# Redesigning a nanobody against GreA

The target is transcription elongation factor GreA from Eubacteriales.

Target sequence: MAENKRLVVTREGLQKMKEELEYKETTEKMRIAEQLKVAISYGDLSENAEYDAAKNDQAALEQRITELRAMIENAVVVDESKINTDAVNFGTRVTIVDVDDEDEEEEEYVIVGTSESDPANGKLSNESPVGAALIGAHIGETVTAVTPGGVRRLRVVNIAL

Starting nanobody, numbered sequentially along the chain: EVQLVESGGGLVQAGGSLGLSCSASGLSISRFRMGWYRQAPGKQREFVARIRINGKAKYADTVKGRFTISRDNAKNTVYLQMNSLKPEDTAVYYCSSYNRIVGEYWGQGTLVTVSS

A model of the two together, with the target as the first chain:
């Protein structure tokens, strides 16, 4: 039996996955089916770039649908009422500063599961090098994360919900 | 996709003024240190100004007192007001965004030419 990977998510995160799955299983599937129908109407499939592109889009869509179904099936919803803010944890909003940054710029992130990661918009995966290093840290603590861009020494300034 | 798009460049007489803007999409500038850099022909790109997430600004000595950086987080736009322009301010001006987790993004640049 293949080991199922547990995916820790918020209630909102799970709902967004379900909404994406429904959209892809209905609207996007129909759009790509129409693209294939149009491409086939051109005839000679052996040199049909639009057919090839539509087939590639179909494969990517089916892969994403399979991924979403697996994530939803293996999702474990965090009870937000039991998240405490004594330490950085899944679902907490953490404020950090890079101790080597002369500007001492504070940056704020919500710790989320990898499927919800969007660092440019403040959602940092708990499995990323920085996210993982922050888990369990307390206010005032400095953690070290090793990233492809180098070593980051980050001080936790605040933890909230 | 993240994009930074500069506008407002052009030809201006020495002593004149020009306002640049940088519109961002794909990121919220409220989460980034924003900045302006410039590159004159045959020169290295140099720092002009930056504005922190908390709104505090820093300037290169060569532009201090003449240039003002500002941000409008609601419009997702950063501005550079340039006054008392000199021919040596002629350069391509680039908008930048930075934070420690995501790194940096750059715009394509806008040309400012200051004629004597």
């Amino acid at each position: 039996m293949a080991e199922n990977k547990r995916l820790v998510v918020t209630r909102e995160g799970l709902q967004k996955m379900k909404e994406e799955l429904e959209y892809k299983e209905t609207t996007e599937k129909m759009r790509i089916a129409e693209q294939l129908k149009v491409a086939i109407s051109y005839g000679d499939l052996s040199e049909n770039a639009e057919y090839d592109a539509a087939k590639n889009d179909q494969a990517a869509l089916e892969q994403r649908i399979t991924e979403l179904r697996a994530m939803i099936e293996n999702a474990v919803v965090v009870d937000e009422s039991k998240i405490n803010t004594d330490a950085v944890n899944f679902g907490t909003r953490v404020t950090i500063v890079d101790v080597d940054d002369e500007d001492e710029e504070e940056e704020e992130y919500v710790i989320v599961g990898t499927s919800e990661s969007d660092p440019a918009n403040g959602k940092l995966s708990n499995e990323s090098p920085v996210g993982a290093a922050l888990i369990g840290a307390h206010i005032g603590e400095t953690v070290t994360a090793v990233t492809p861009g180098g070593v980051r020494r980050l001080r936790v300034v605040n933890i909230a919900l | 996709e993240v994009q930074l798009v500069e506008s407002g460049g052009g030809l201006v007489q020495a002593g004149g003024s020009l306002g640049l803007s940088c519109s961002a999409s794909g990121l919220s500038i409220s989460r980034f240190r924003m900045g302006w850099y410039r590159q004159a022909p045959g020169k290295q790109r140099e720092f002009v100004a930056r504005i922190r997430i908390n709104g505090k600004a820093k300037y290169a000595d060569t532009v201090k007192g003449r240039f003002t950086i500002s941000r409008d987080n609601a419009k997702n736009t950063v501005y550079l007001q340039m006054n008392s322009l000199k021919p040596e301010d002629t350069a391509v001006y680039y908008c930048s965004s930075y934070n420690r987790i995501v790194g940096e993004y750059w715009g394509q640049g806008t040309l400012v030419t200051v004629s004597s």

All structures and binding outcomes here come from computational prediction rather than measurement.

## Round 1: R52H+R100T+I101K+V102Y

In the binder's CDR2 loop, R52 lies against target D103 and E105. In CDR3, R100 forms a salt bridge with target D98, I101 sits on target I96, Y109 and V130, and V102 meets target P119.

With these substitutions, predicted binding drops, so the starting design stays. The variant has no reliable pose to inspect, but a charged lysine on a hydrophobic patch is one plausible cost.

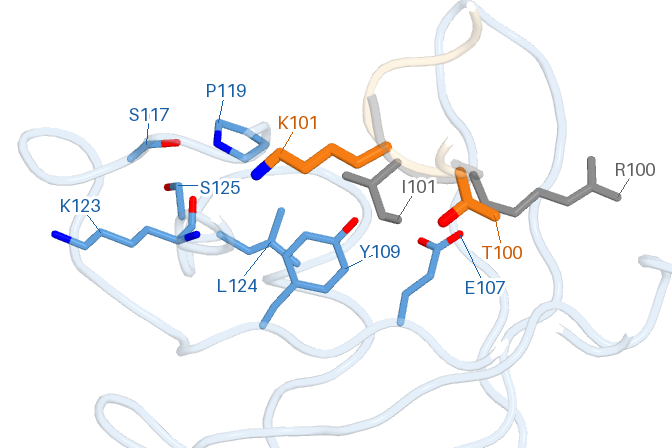
I101K and R100T laid onto the earlier pose, with old side chains in gray, new ones in orange and target residues, including E107, Y109 and L124, in blue. Throughout, dashed lines are the polar contacts of just the one model drawn; some don't hold up in repeat predictions, and the text doesn't count them.

## Round 2: N54D

Binder N54, in CDR2, only grazes target E105. The predicted call on aspartate here is essentially no change in binding, and it is not kept.

D54 puts a negative charge near target E105, while binder I101 gains a backbone hydrogen bond to target E107. The repulsion may matter little at the edge of the interface.

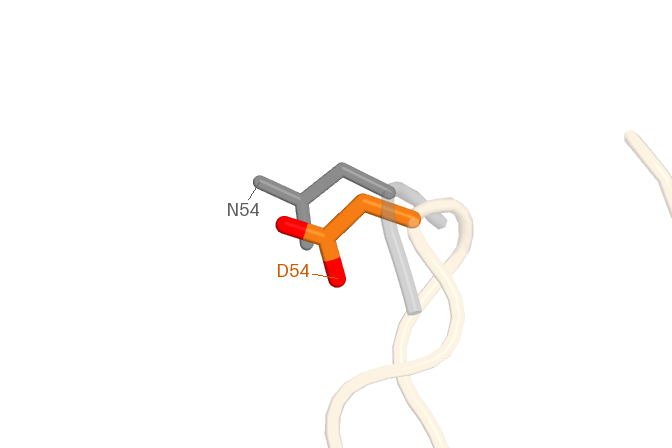
N54D, with no target residue near enough to draw.

## Round 3: G26T+R31P+I101Y+V102L

In CDR1, G26 brushes target A120 and N121, while R31 hydrogen-bonds to the backbone of target E108 and rests on N121 and G122. Binder I101 and V102 supply hydrophobic contacts.

This set likely makes a looser binder than the starting design and is dropped. No dependable pose emerges. Proline may distort CDR1, or tyrosine may crowd the space that isoleucine fills.

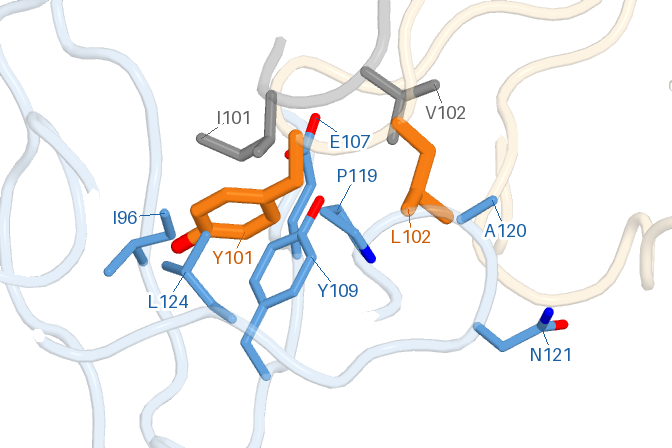
I101Y and V102L overlaid on the earlier pose, near target I96, Y109 and P119.

## Round 4: R100H

Binder R100 pairs with target D98, and its backbone hydrogen-bonds to target E107. Per the model, histidine probably boosts affinity by a large margin, making this the best design so far.

H100 gives up the salt bridge but nestles against target V97, D98, D101 and E107. It hydrogen-bonds to the backbones of target D98 and E105, and its own backbone now also reaches target R152. A compact polar ring seems to fit this acidic site better than a long, charged chain.

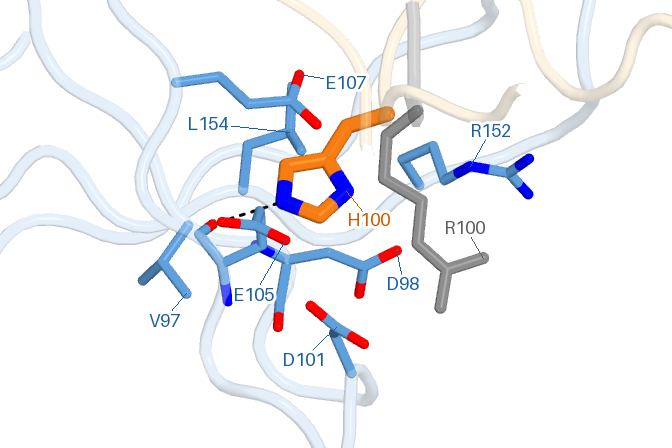
R100H among target D98, D101, E105, E107 and R152.

## Round 5: R31K+R52L+H100W+V102F

Binder R31 bonds to the backbones of target E108 and N121, and R52 to that of target D103. Binder H100 sits beside target D98, and V102 on target P119.

Modelled binding falls sharply with this set, which is discarded. There is no trustworthy pose to explain why, though tryptophan and phenylalanine could be too bulky for CDR3's site.

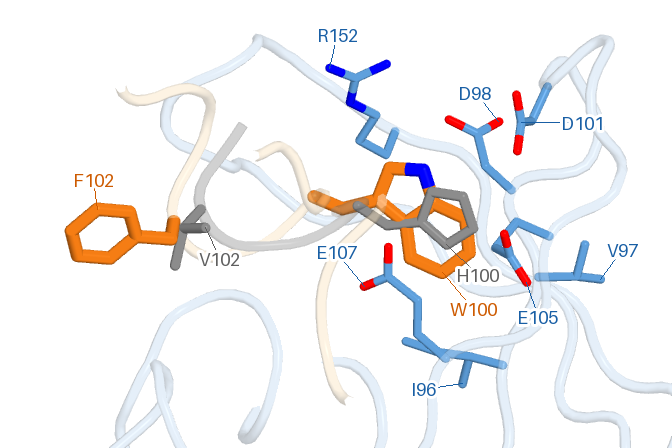
H100W and V102F, with target D98, E107 and R152.

## Round 6: S28T+N54L+N99F+I101M

The backbone of binder S28 bonds to target N121, N54 skims target E105, and N99 hydrogen-bonds to target Y109. Binder I101 rests on target Y109, L124 and V130.

The prediction is much weaker binding, so the R100H design stands. The model cannot place the variant with confidence. One suspect is phenylalanine, which lacks asparagine's hydrogen-bonding amide.

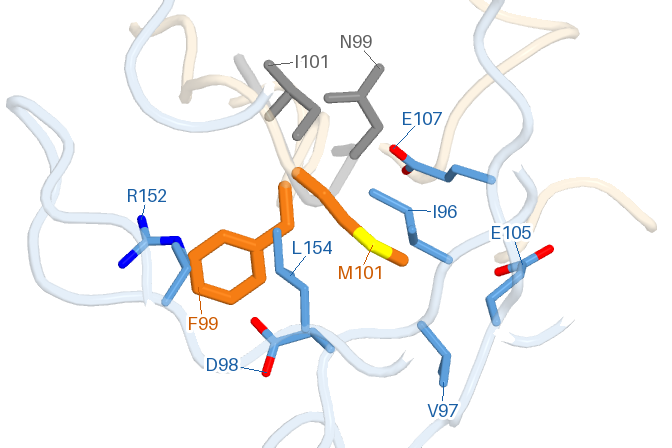
I101M and N99F, with target I96, E107 and L154.

## Round 7: R33E+K58Y+H100M+I101S

Binder R33 forms salt bridges with target D101 and D103, and K58 also pairs with target D103. Binder H100 and I101 occupy the neighboring acidic and hydrophobic sites.

Together, the substitutions likely make a far looser binder and are set aside. E33 loses steady contact, while Y58 hydrogen-bonds to target D103. M100 reaches target I96 and L154 but lacks histidine's side-chain hydrogen bonds, and S101 keeps target Y109 while losing L124 and V130. Reversing a charge that faces an acidic loop probably contributes.

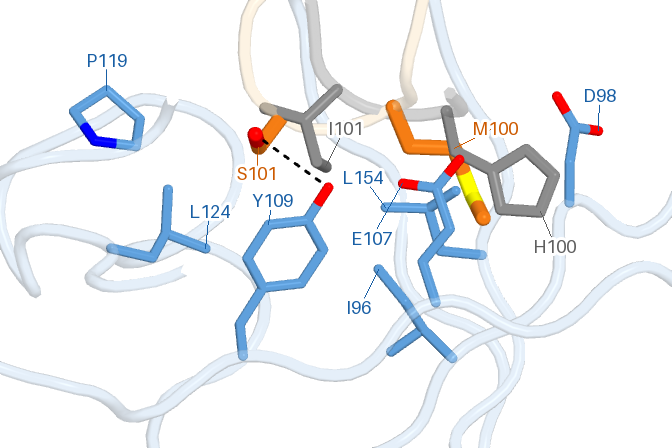
H100M and I101S beside target I96, D98, Y109 and L154.

## Round 8: R31L

Binder R31 lies on target N121 and G122 and bonds to the target backbone at E108 and N121. Per the model, leucine probably lowers affinity greatly, so arginine stays.

L31 still touches target N121, but those hydrogen bonds vanish. CDR1 gains contacts elsewhere, while H100 loses bonds to target D98 and R152. A nonpolar residue may suit this polar spot poorly and disturb how CDR3 sits.

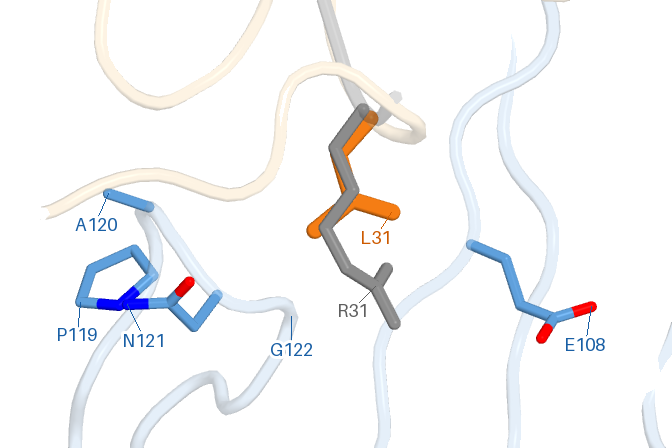
R31L near target E108, N121 and G122.

## Round 9: S28T+R52K+K58E+I101V

Binder S28 bonds through its backbone to target N121, R52 and K58 both engage target D103, and I101 covers target Y109, L124 and V130. With this set, predicted binding rises, giving a new best design so far.

T28 adds hydrogen bonds with target A120 and N121, and its neighbors G26 and L27 join in on that loop. K52 forms a salt bridge with target D103, and V101 keeps the hydrophobic contacts. These gains apparently outweigh placing E58 near the like charge of target D103, which loses its bridges to binder positions 50 and 58. No single substitution can take the credit.

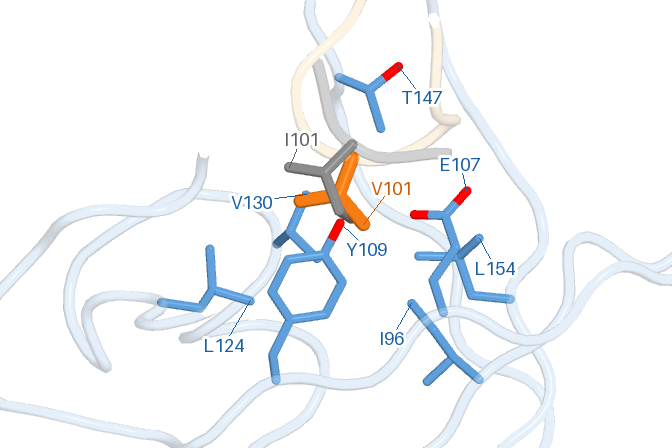
I101V against target Y109, L124 and V130.

## Round 10: L27N+F32S+N54T+H100I

Binder L27 and F32 both lean on target A120, and N54 grazes target E105. H100 contacts target D98, D101, E107 and R152.

The predicted call is reduced binding, and the set is dropped. The pose shifts: N27 hardly reaches target A120, S32 disengages, and CDR1 loses backbone hydrogen bonds. I100 finds hydrophobic partners in target I96 and L154, seemingly too little to compensate.

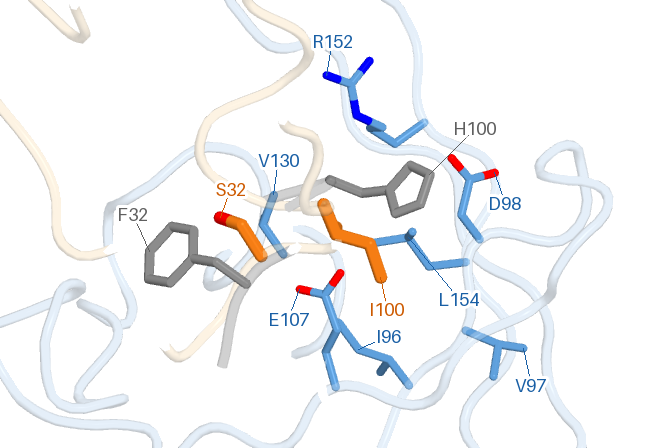
H100I and F32S, with target I96, D98, E107 and L154.

## Round 11: G26N+T28S+F32L+V102I

Binder G26, T28 and F32 hold the target loop at A120 and N121, with V102 alongside on target P119. The variant is likely a much looser binder than the best design so far and is not kept.

I102 preserves its contact, but N26 and L32 lose steady contact and S28 only brushes the loop. CDR1 letting go is a reasonable explanation.

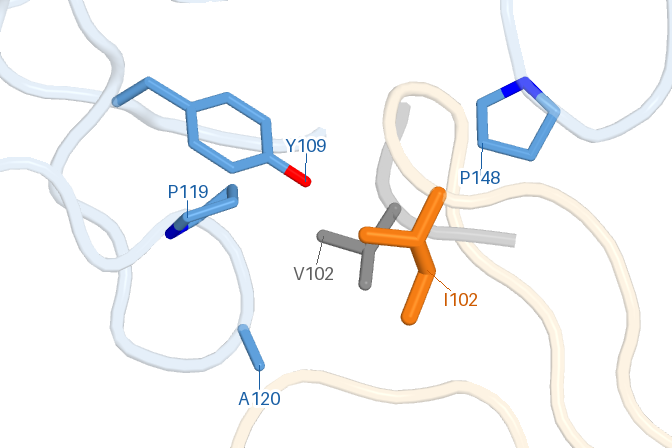
V102I near target Y109, P119, A120 and P148.

## Round 12: F32H+I53K+N54D+V101I

Binder F32 touches target A120, I53 and N54 sit by target E105, and V101 fills the hydrophobic patch while its backbone bonds to target E107. Per the model, this set probably lowers affinity steeply, so it is left behind.

H32 and K53 gain hydrogen bonds to the target backbone at A120 and E106, respectively. However, L27 and T28 lose contacts with target A120, and I101 lacks the bond to target E107. These mixed changes do not clearly explain so large a drop.

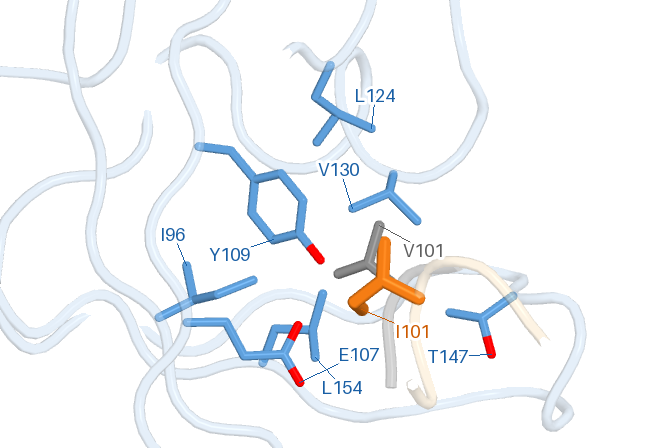
V101I among target I96, Y109, V130 and L154.

## Round 13: T28S+K52R+E58D+V102S

Binder T28 bonds to target A120 and N121, K52 and E58 face target D103, and V102 rests on target P119. With these substitutions, computed binding drops a long way, and none is retained.

R52 and D58 behave much like their predecessors. S28 keeps only its backbone bond to target N121, and S102 scarcely meets target P119, pointing to a weaker hold on that loop.

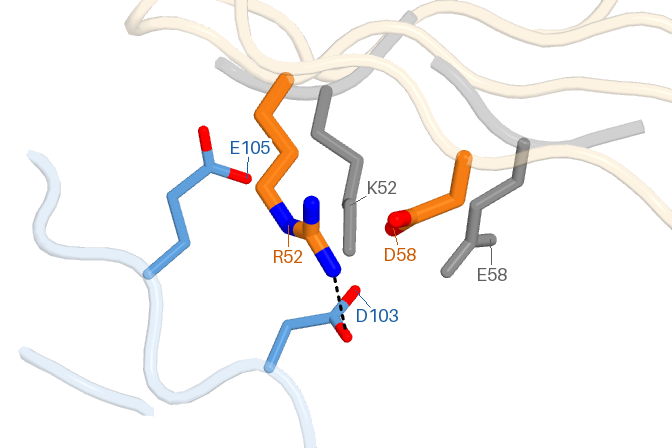
K52R and E58D beside target D103 and E105.

## Round 14: R31K

Binder R31 bonds to the backbone of target E108, lies on N121 and G122, and sits near the positive target R93. The prediction for lysine is about the same binding, so arginine remains.

K31 keeps the packing but loses both the hydrogen bond and the close approach to target R93, effects that may cancel. That bond alone therefore seems unlikely to explain leucine's earlier result.

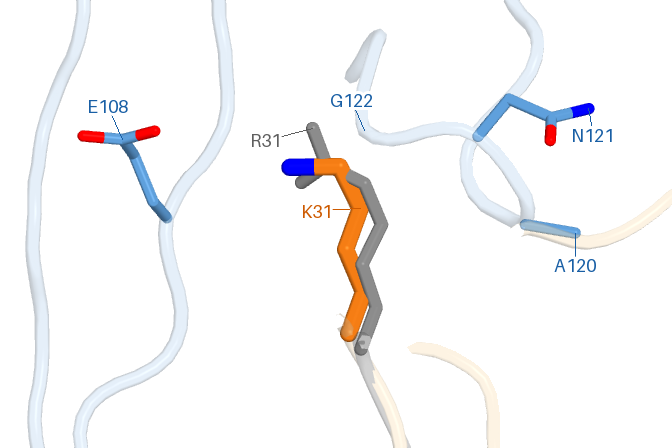
R31K near target E108, N121 and G122.

## Round 15: L27Q+R31D+V101S+G103N

Binder L27 touches target A120, R31 bonds to target E108, V101 covers the hydrophobic patch, and G103 skims target P148. This combination likely binds far more loosely and is discarded.

No convincing pose is found. Serine may be too small and polar for the patch, and aspartate could be repelled by target E107 and E108.

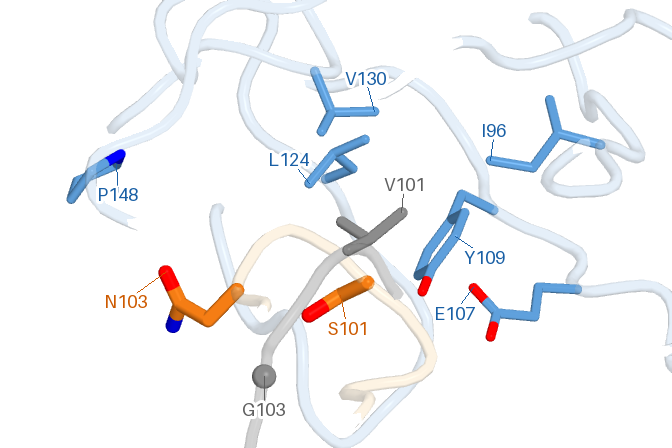
V101S and G103N, with target Y109, L124, V130 and P148.

## Round 16: G103M

Binder G103, in CDR3, makes only glancing contact with target P148. Per the model, methionine probably lowers affinity, so glycine stays.

M103 settles against target R152, which loses its hydrogen bond to binder Y98 and its packing with H100. V101 also loses its backbone bond to target E107. The added side chain appears to displace more useful contacts than it creates.

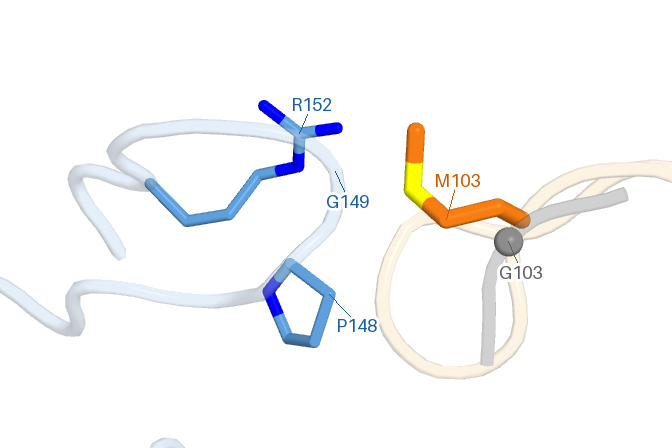
G103M beside target P148, G149 and R152.

## Round 17: L27Y+E58R+N99D+V101R

Binder L27 meets target A120, and E58 lies near target D103. N99 rests on target E107 and bonds to target Y109, which V101 also touches.

Predicted binding falls heavily with this set, leaving the best design so far unchanged. The pose is too uncertain to read, but an acid beside target E107 and an arginine on the hydrophobic patch are both plausible liabilities.

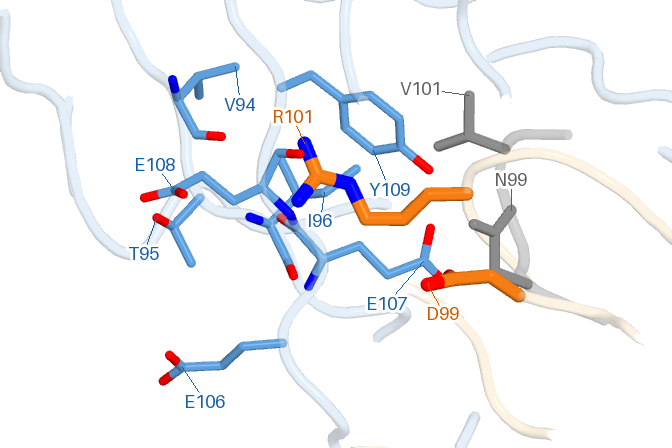
V101R and N99D laid onto the earlier pose, near target I96, E107 and Y109.

## Round 18: R31N+K56D+A57T+Y98F

Binder R31 bonds to the backbone of target E108 while sitting near target R93, and Y98 hydrogen-bonds to target R152. K56 and A57, in CDR2, have no lasting target contact.

The predicted call is enhanced binding, and the set is kept. N31 retains the bond to target E108, rests on E107 and removes the like charge near R93. F98 loses tyrosine's hydrogen bond, and D56 and T57 stay off the target. H100 gains a backbone bond to target R152 as V101 loses its own to target E107. Relief of repulsion may help, though no substitution is tested alone.

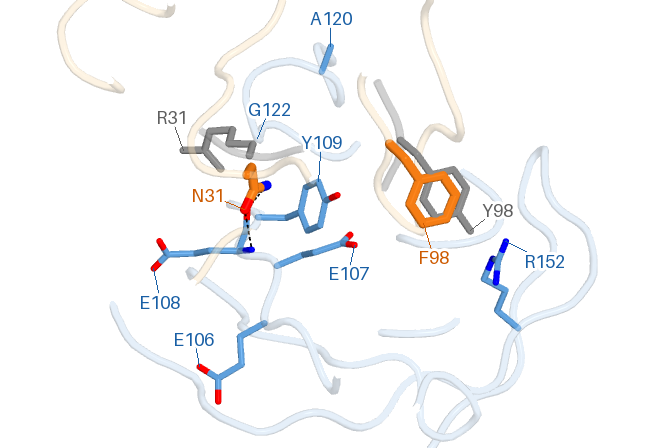
R31N and Y98F, with target E107, E108 and R152.

## What the predictions favor against GreA

The best design overall comes from round 18 and is predicted to bind far better than the start. It carries S28T+R31N+R52K+K56D+A57T+K58E+Y98F+R100H+I101V.

Final sequence: EVQLVESGGGLVQAGGSLGLSCSASGLTISNFRMGWYRQAPGKQREFVARIKINGDTEYADTVKGRFTISRDNAKNTVYLQMNSLKPEDTAVYYCSSFNHVVGEYWGQGTLVTVSS

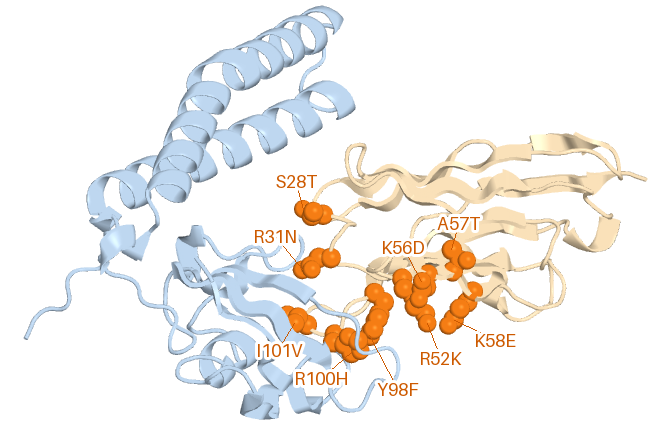
The final complex, with the target in pale blue, the binder in pale orange and side chains that differ from the start as orange spheres.

In CDR3, the predictions most clearly favor histidine at 100, which combines packing with hydrogen bonds around target D98, D101 and E107. Around it, they favor asparagine at 99 for target Y109, a modest branched hydrophobic residue at 101 for target Y109 and V130, and valine at 102 for target P119. Glycine at 103 leaves room by target R152.

In CDR1, the favored arrangement holds target A120 and N121 with G26, L27, T28 and F32. Binder position 31 does best with a neutral polar or positive side chain. Binder R33 and K52 supply positive charge to the acidic target loop around D103, while I53 lies against target E105.

The predictions argue directly against leucine at binder position 31 and methionine at 103. More tentatively, since the evidence comes from combined substitutions, they disfavor charged or small polar residues at 101, large aromatics across 99 to 102, an acid at 33, and changes that loosen CDR1's hold on the target.